# Substitutions in a minibinder against a blue copper domain protein

The target was a blue (type 1) copper domain-containing protein from Gammaproteobacteria.

Target sequence: MPNKSRARFITSIFILAFSFGVAQAGEHEIGMAGWEFNPAELTITAGETVVWYNDDDTNHDIAFEIEFENAPTLEKPHKVRSTKRYAMTFNQPGIYRYTCKIHRDYDMKGVIIVKEADK

Starting binder: SKELDEKLDKLDDLVSPVVPPPGLEKDAKKRKERIDRYVAEFEEIAKEVLASDDPKARAAAEQLIADFEVMKKKAEESLKKLQAAQQ

All structures and binding outcomes here were computed, not measured.

## Round 1: P20L

The binder's loop residue P20 rested against target W35 and Y106. Leucine sent predicted affinity sharply down, and the starting design remained the baseline. The variant could not be placed reliably, suggesting that proline's compact ring both fitted these aromatics and shaped the loop.

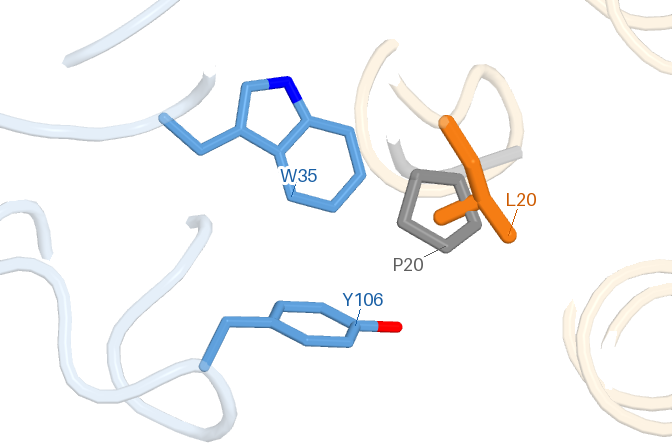
P20L beside target W35 and Y106, with the old side chain gray, the new one orange and target residues blue. Here and below, any dashes link polar atoms that lie close in one sampled model; some don't hold up in repeat predictions, and the text doesn't count them.

## Round 2: P20G+P21Y

Both prolines touched target W35, and P20 also met Y106. According to the model, replacing them likely diminished binding. No convincing complex emerged, perhaps because the loop lost the backbone restraint that proline provides.

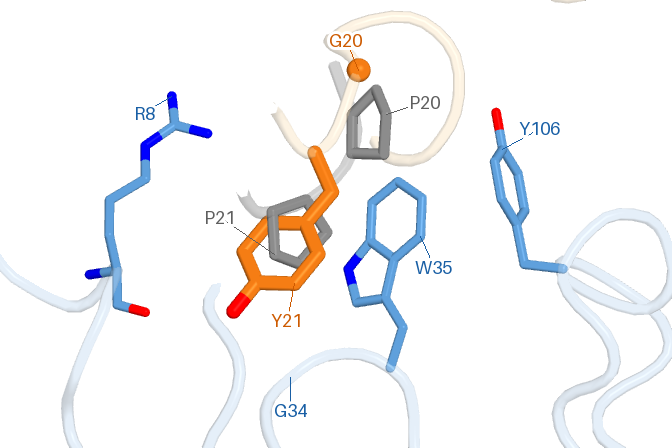
P20G+P21Y overlaid on the baseline pose, near target G34, W35 and Y106.

## Round 3: P17F+V19T

P17, in helix 1, grazed target W35, I102, H103 and Y106, while V19 brushed W35. The variant was expected to bind far more weakly than the baseline. Its position was uncertain; phenylalanine may have crowded the site, though threonine's effect was not separated.

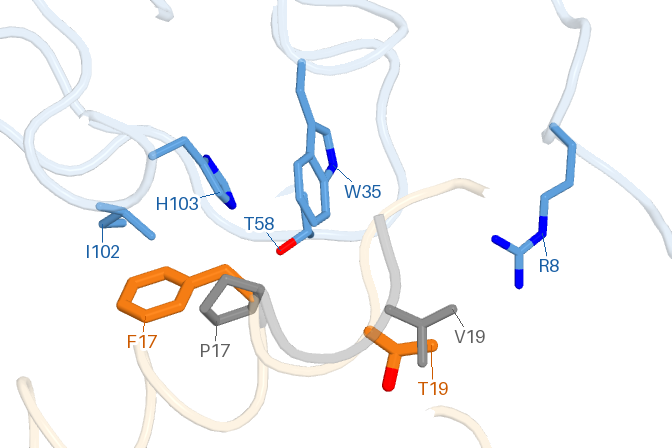
P17F+V19T overlaid on the baseline pose, near target W35, I102 and H103.

## Round 4: P21V+R37A

P21 lay against target W35, and R37, in helix 2, formed a salt bridge with target D105. Against the baseline, the variant lost heavily on predicted affinity. It had no dependable pose, plausibly from loosening the loop, removing the charge pair, or both.

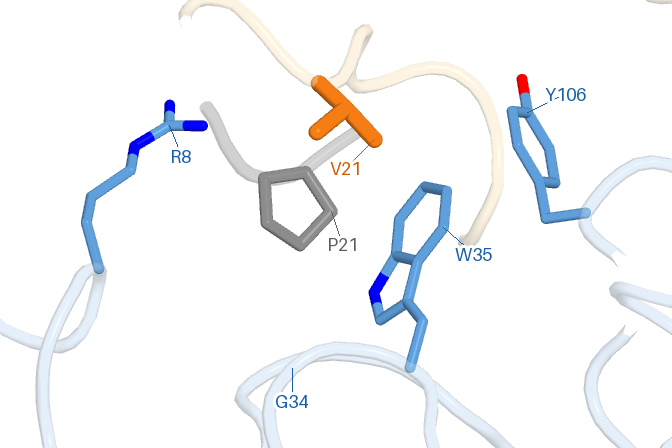
P21V overlaid on the baseline pose, near target G34, W35 and Y106.

## Round 5: P20M+E25V+Y38V

P20 contacted the target's W35 and Y106, E25 touched Y106, and Y38 hydrogen-bonded to target D105. Computed affinity fell steeply. No reliable interface remained; losing P20 might have sufficed, although valine also lacks Y38's hydroxyl.

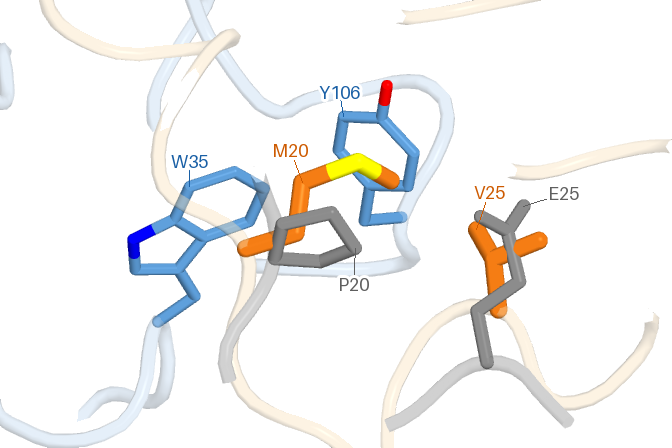
P20M and E25V beside target W35 and Y106.

## Round 6: L24I+R34H

Loop residue L24 leaned on target W35 and Y106. R34 lay along target D105 and Y106, hydrogen-bonding to the D105 backbone. The model suggested that the pair reduced binding.

I24 additionally reached target G34, and H34 touched W35 and hydrogen-bonded to Y106. However, binder positions 34 and 38 lost their bonds to D105, and P20 left Y106, which probably outweighed the gains.

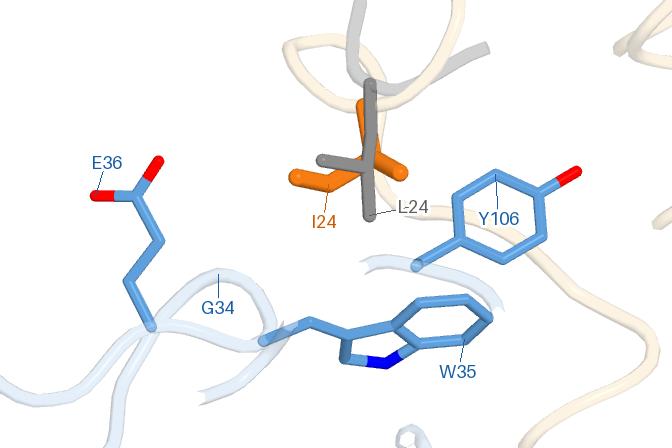
L24I among target G34, W35, E36 and Y106.

## Round 7: D12S+P20F

D12, in helix 1, hydrogen-bonded to target N59 and paired with R81, while P20 met target W35 and Y106. Much weaker binding than the baseline's was predicted. The pose was unresolved; serine's missing charge may have compounded the loss of proline.

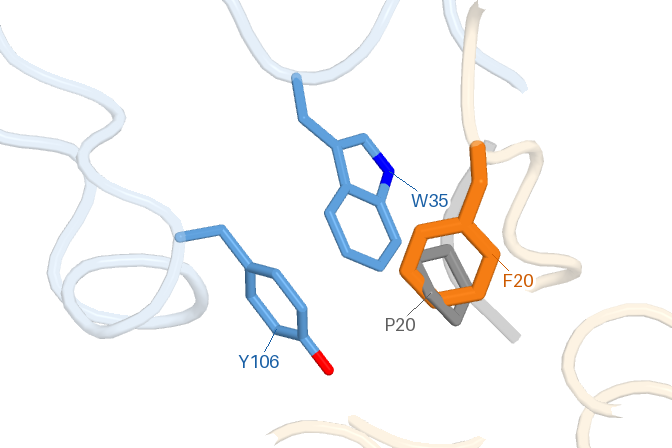
P20F beside target W35 and Y106.

## Round 8: P20L+R34Q

P20 and R34 shared target Y106, and also contacted W35 and D105, respectively. The variant trailed the baseline badly in modelled affinity. It gave no trustworthy complex, but neither had P20L alone, so this said little about glutamine.

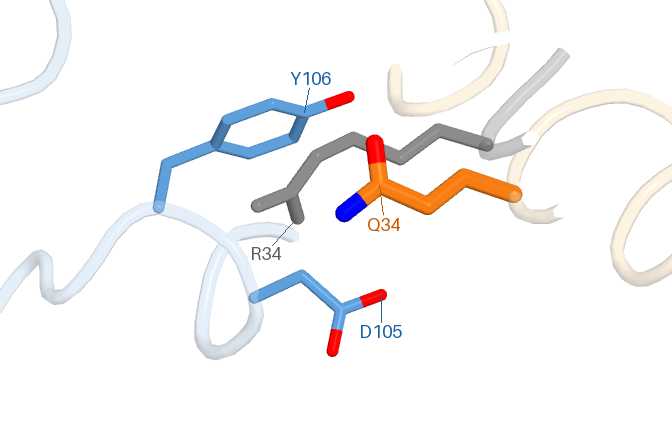
R34Q beside target D105 and Y106.

## Round 9: S16V

S16, in helix 1, hydrogen-bonded to target T58. With valine, predicted affinity went down. V16 still touched T58, without that bond, and binder Y38 lost its bond to target D105. Valine's branching close to the backbone may have disturbed how the helix sat.

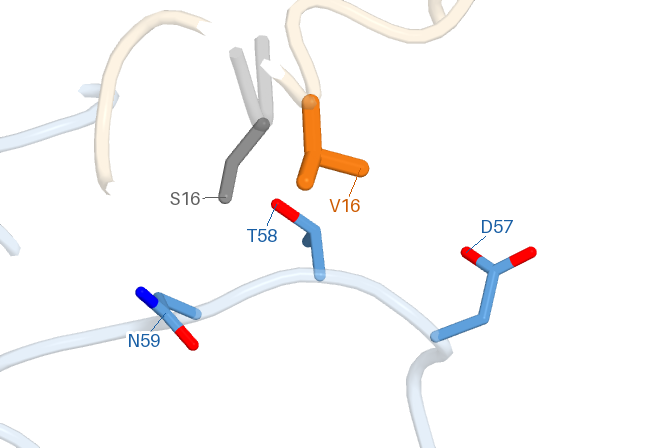
S16V beside target D57, T58 and N59.

## Round 10: D12S+L24I+Y38W

D12 engaged target N59 and R81, L24 covered target W35 and Y106, and Y38 bonded to target D105. By the model's account, the combination likely weakened binding greatly. Its placement was unreliable, possibly because separate parts of the interface were disturbed together.

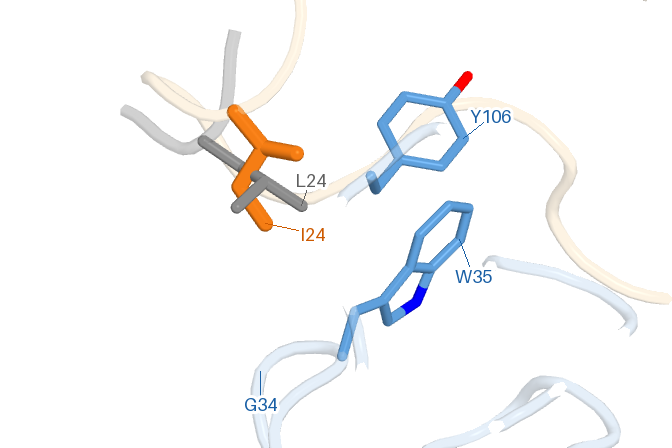
L24I beside target G34, W35 and Y106.

## Round 11: S16F+V19L

S16 bonded to target T58, and V19 skimmed target W35. The variant was expected to bind about as well as the baseline, and was not kept. F16 rested on T58, while L19 remained peripheral. The serine's bond thus seemed replaceable, perhaps by a broader contact surface.

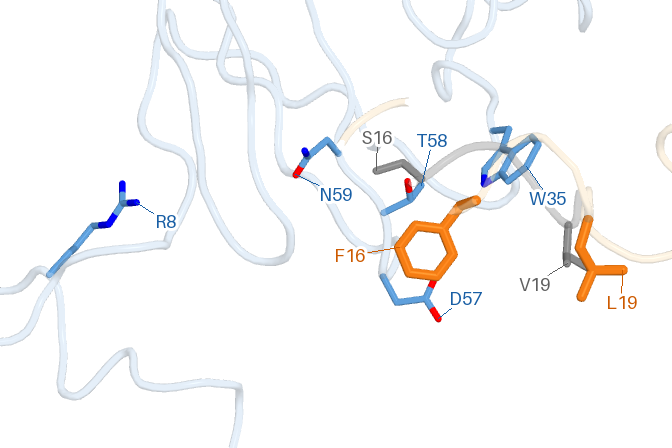
S16F+V19L near target W35, D57, T58 and N59.

## Round 12: V18I

V18, in helix 1, made no persistent target contact. Isoleucine won on predicted affinity and entered the baseline. It made no steady contact either, but binder P17 now settled against target H103, so the extra bulk may have helped by repositioning its neighbor.

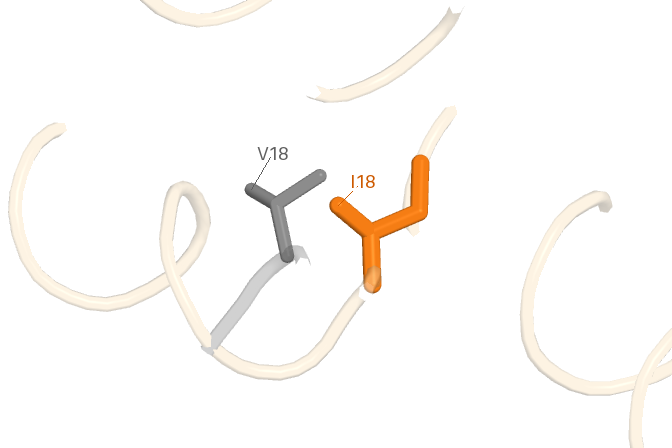
V18I, with no target residue close enough to draw.

## Round 13: D9G+P20Y

D9, in helix 1, formed a salt bridge with target K79, and P20 sat against target W35 and Y106. Computed affinity dropped sharply. No credible pose was found. Beyond the loss of proline, glycine removed a charge and may have destabilized the helix.

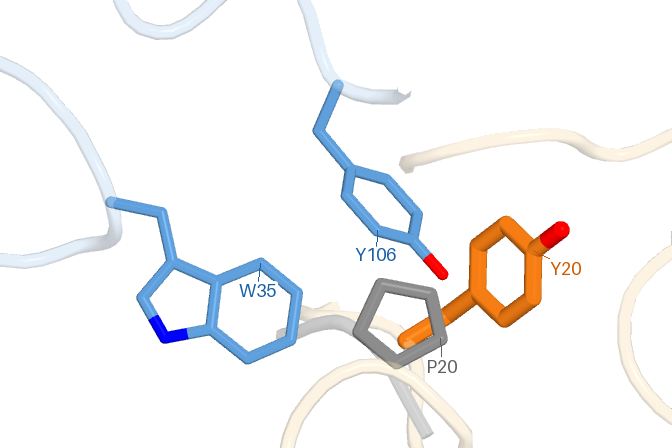
P20Y beside target W35 and Y106.

## Round 14: D13V+P17W+R37N

D13 paired with target K79 and touched I102, close to the like-charged D61. P17 contacted target I102 and H103, with a backbone hydrogen bond to Y106, and R37 paired with target D105. The model indicated greatly diminished binding. The complex was poorly defined; lost salt bridges and tryptophan's bulk were both plausible causes.

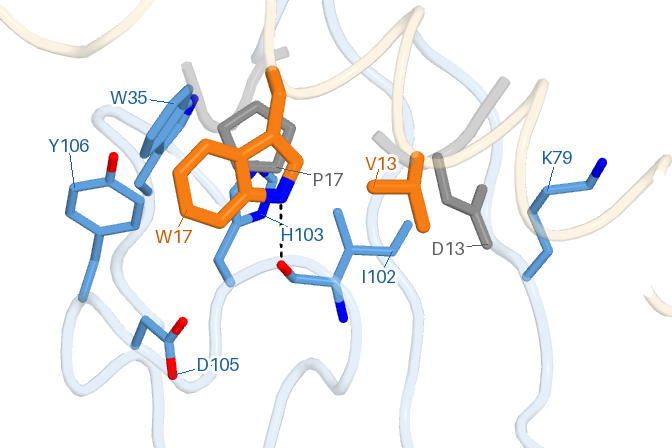
D13V and P17W near target W35, K79, I102, H103 and Y106.

## Round 15: V19F+M71R

V19 only brushed target W35, and M71, in helix 3, had no stable target contact. The variant was predicted to bind far more strongly than the baseline, and replaced it.

F19 still only grazed W35, and R71 lightly touched target W35 and T58. Binder D12 gained a salt bridge to target K79, while S16 traded its T58 bond for contact with W35. The interface may have reseated, but the new side chains' slight contacts did not explain so large a gain.

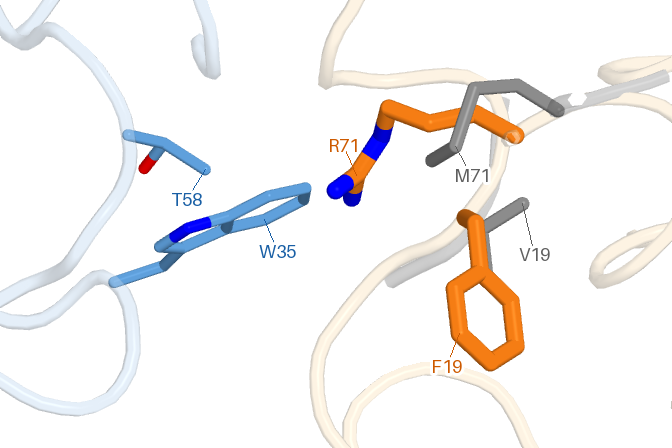
V19F+M71R near target W35 and T58.

## Round 16: D27N

Loop residue D27 had no lasting target contact. Asparagine tied with the baseline on predicted affinity and was not retained. It too stayed off the target, suggesting that this charge mattered little, although binder P17 lost contact with target I102.

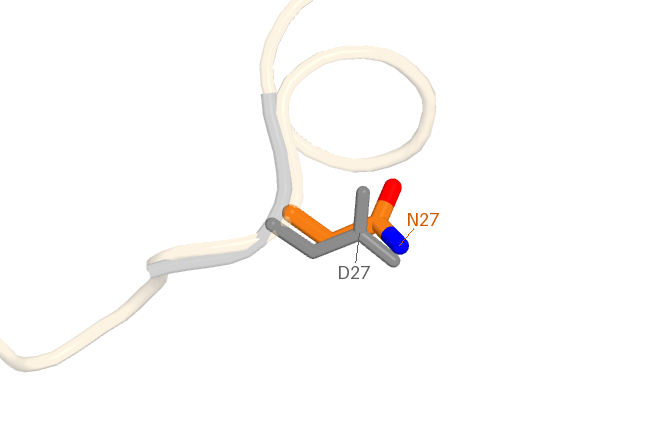
D27N, with no target residue near enough to show.

## Round 17: D13L+E25R

D13 still engaged target K79 and I102 near D61, whereas E25 no longer touched the target consistently. Predicted affinity plunged. The binder found no well-defined position. Losing D13's salt bridge was a plausible cause, though the charge reversal at position 25 could also have contributed.

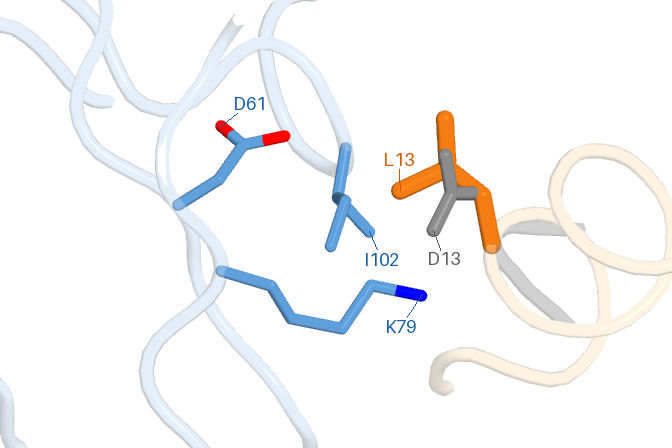
D13L overlaid on the baseline pose, near target D61, K79 and I102.

## Round 18: D9N+P17I+K81E

D9 paired with target K79. P17 met target I102 and H103, with a backbone bond to Y106, while K81, in helix 3, had no regular target partner. The model suggested enhanced binding, and all three substitutions were carried forward.

N9 held K79 through a hydrogen bond, and I17 nestled among target W35, H103 and Y106. Binder S16 left W35 and rearranged its hydrogen bonds, making backbone-mediated ones with target N59 and H103. Isoleucine plausibly suited this ring-lined surface, but its contribution was not isolated.

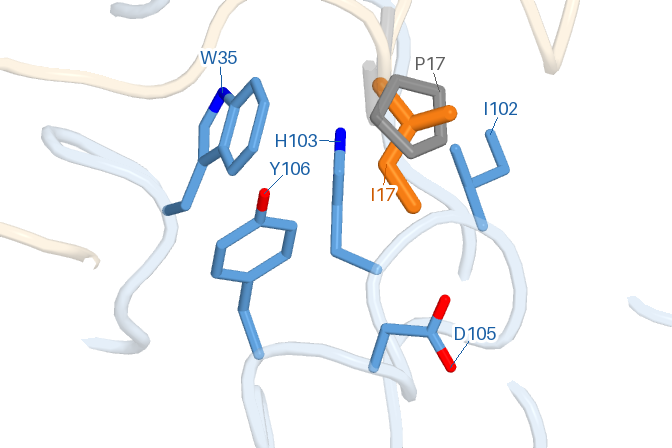
P17I among target W35, I102, H103 and Y106.

## Round 19: N9Y+P20W

N9 hydrogen-bonded to target K79, and P20 remained against target W35 and Y106. The variant was expected to bind far more weakly than the baseline, and was dropped.

Y9 touched K79 without the bond, and W20 still met both aromatics. However, binder S16, I17 and L24 lost their packing against target T58, W35 and Y106, respectively, as though tryptophan had wedged the surfaces apart.

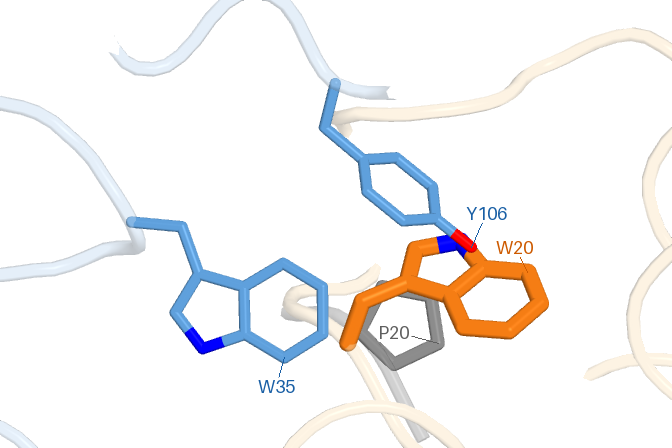
P20W beside target W35 and Y106.

## The final design and what the predictions favored

The best design came from round 18 and carried D9N+P17I+V18I+V19F+M71R+K81E. Its interface was confidently modelled, and its predicted binding far exceeded that of the start.

Final binder: SKELDEKLNKLDDLVSIIFPPPGLEKDAKKRKERIDRYVAEFEEIAKEVLASDDPKARAAAEQLIADFEVRKKKAEESLKELQAAQQ

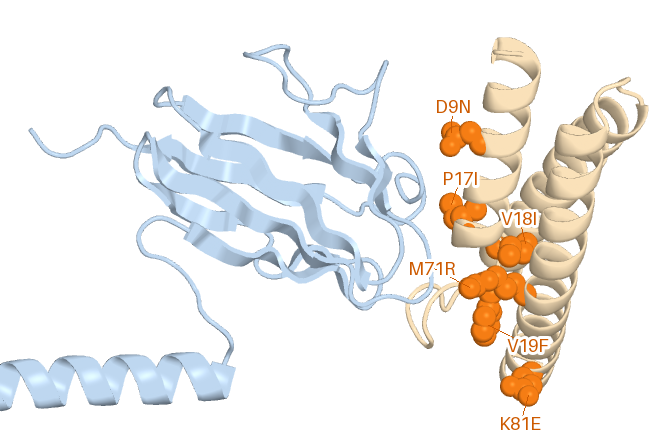
The final complex, with the target pale blue, the binder pale orange and substituted side chains as orange spheres.

The predictions favored nonpolar, nonaromatic side chains around target W35 and Y106, supplied by binder I17, P20, P21 and L24. Every variant lacking P20 fared worse, as did both combinations with an aromatic at position 17.

Around that core, they favored complementary polar groups. Acidic D12 and D13 and neutral N9 faced target K79, with D12 also reaching N59 and R81. R34, R37 and Y38 held target D105, and R71 ultimately formed a salt bridge with target D57. Serine at position 16 suited target T58 and N59; phenylalanine was tolerated there alongside V19L, whereas valine was unfavorable.

The changes to avoid were replacing P20 and, on evidence from combined substitutions only, removing the acids at 12 and 13 or the partners of target D105. Predicted gains came from keeping those residues while adjusting their surroundings, through V18I, V19F+M71R and D9N+P17I+K81E.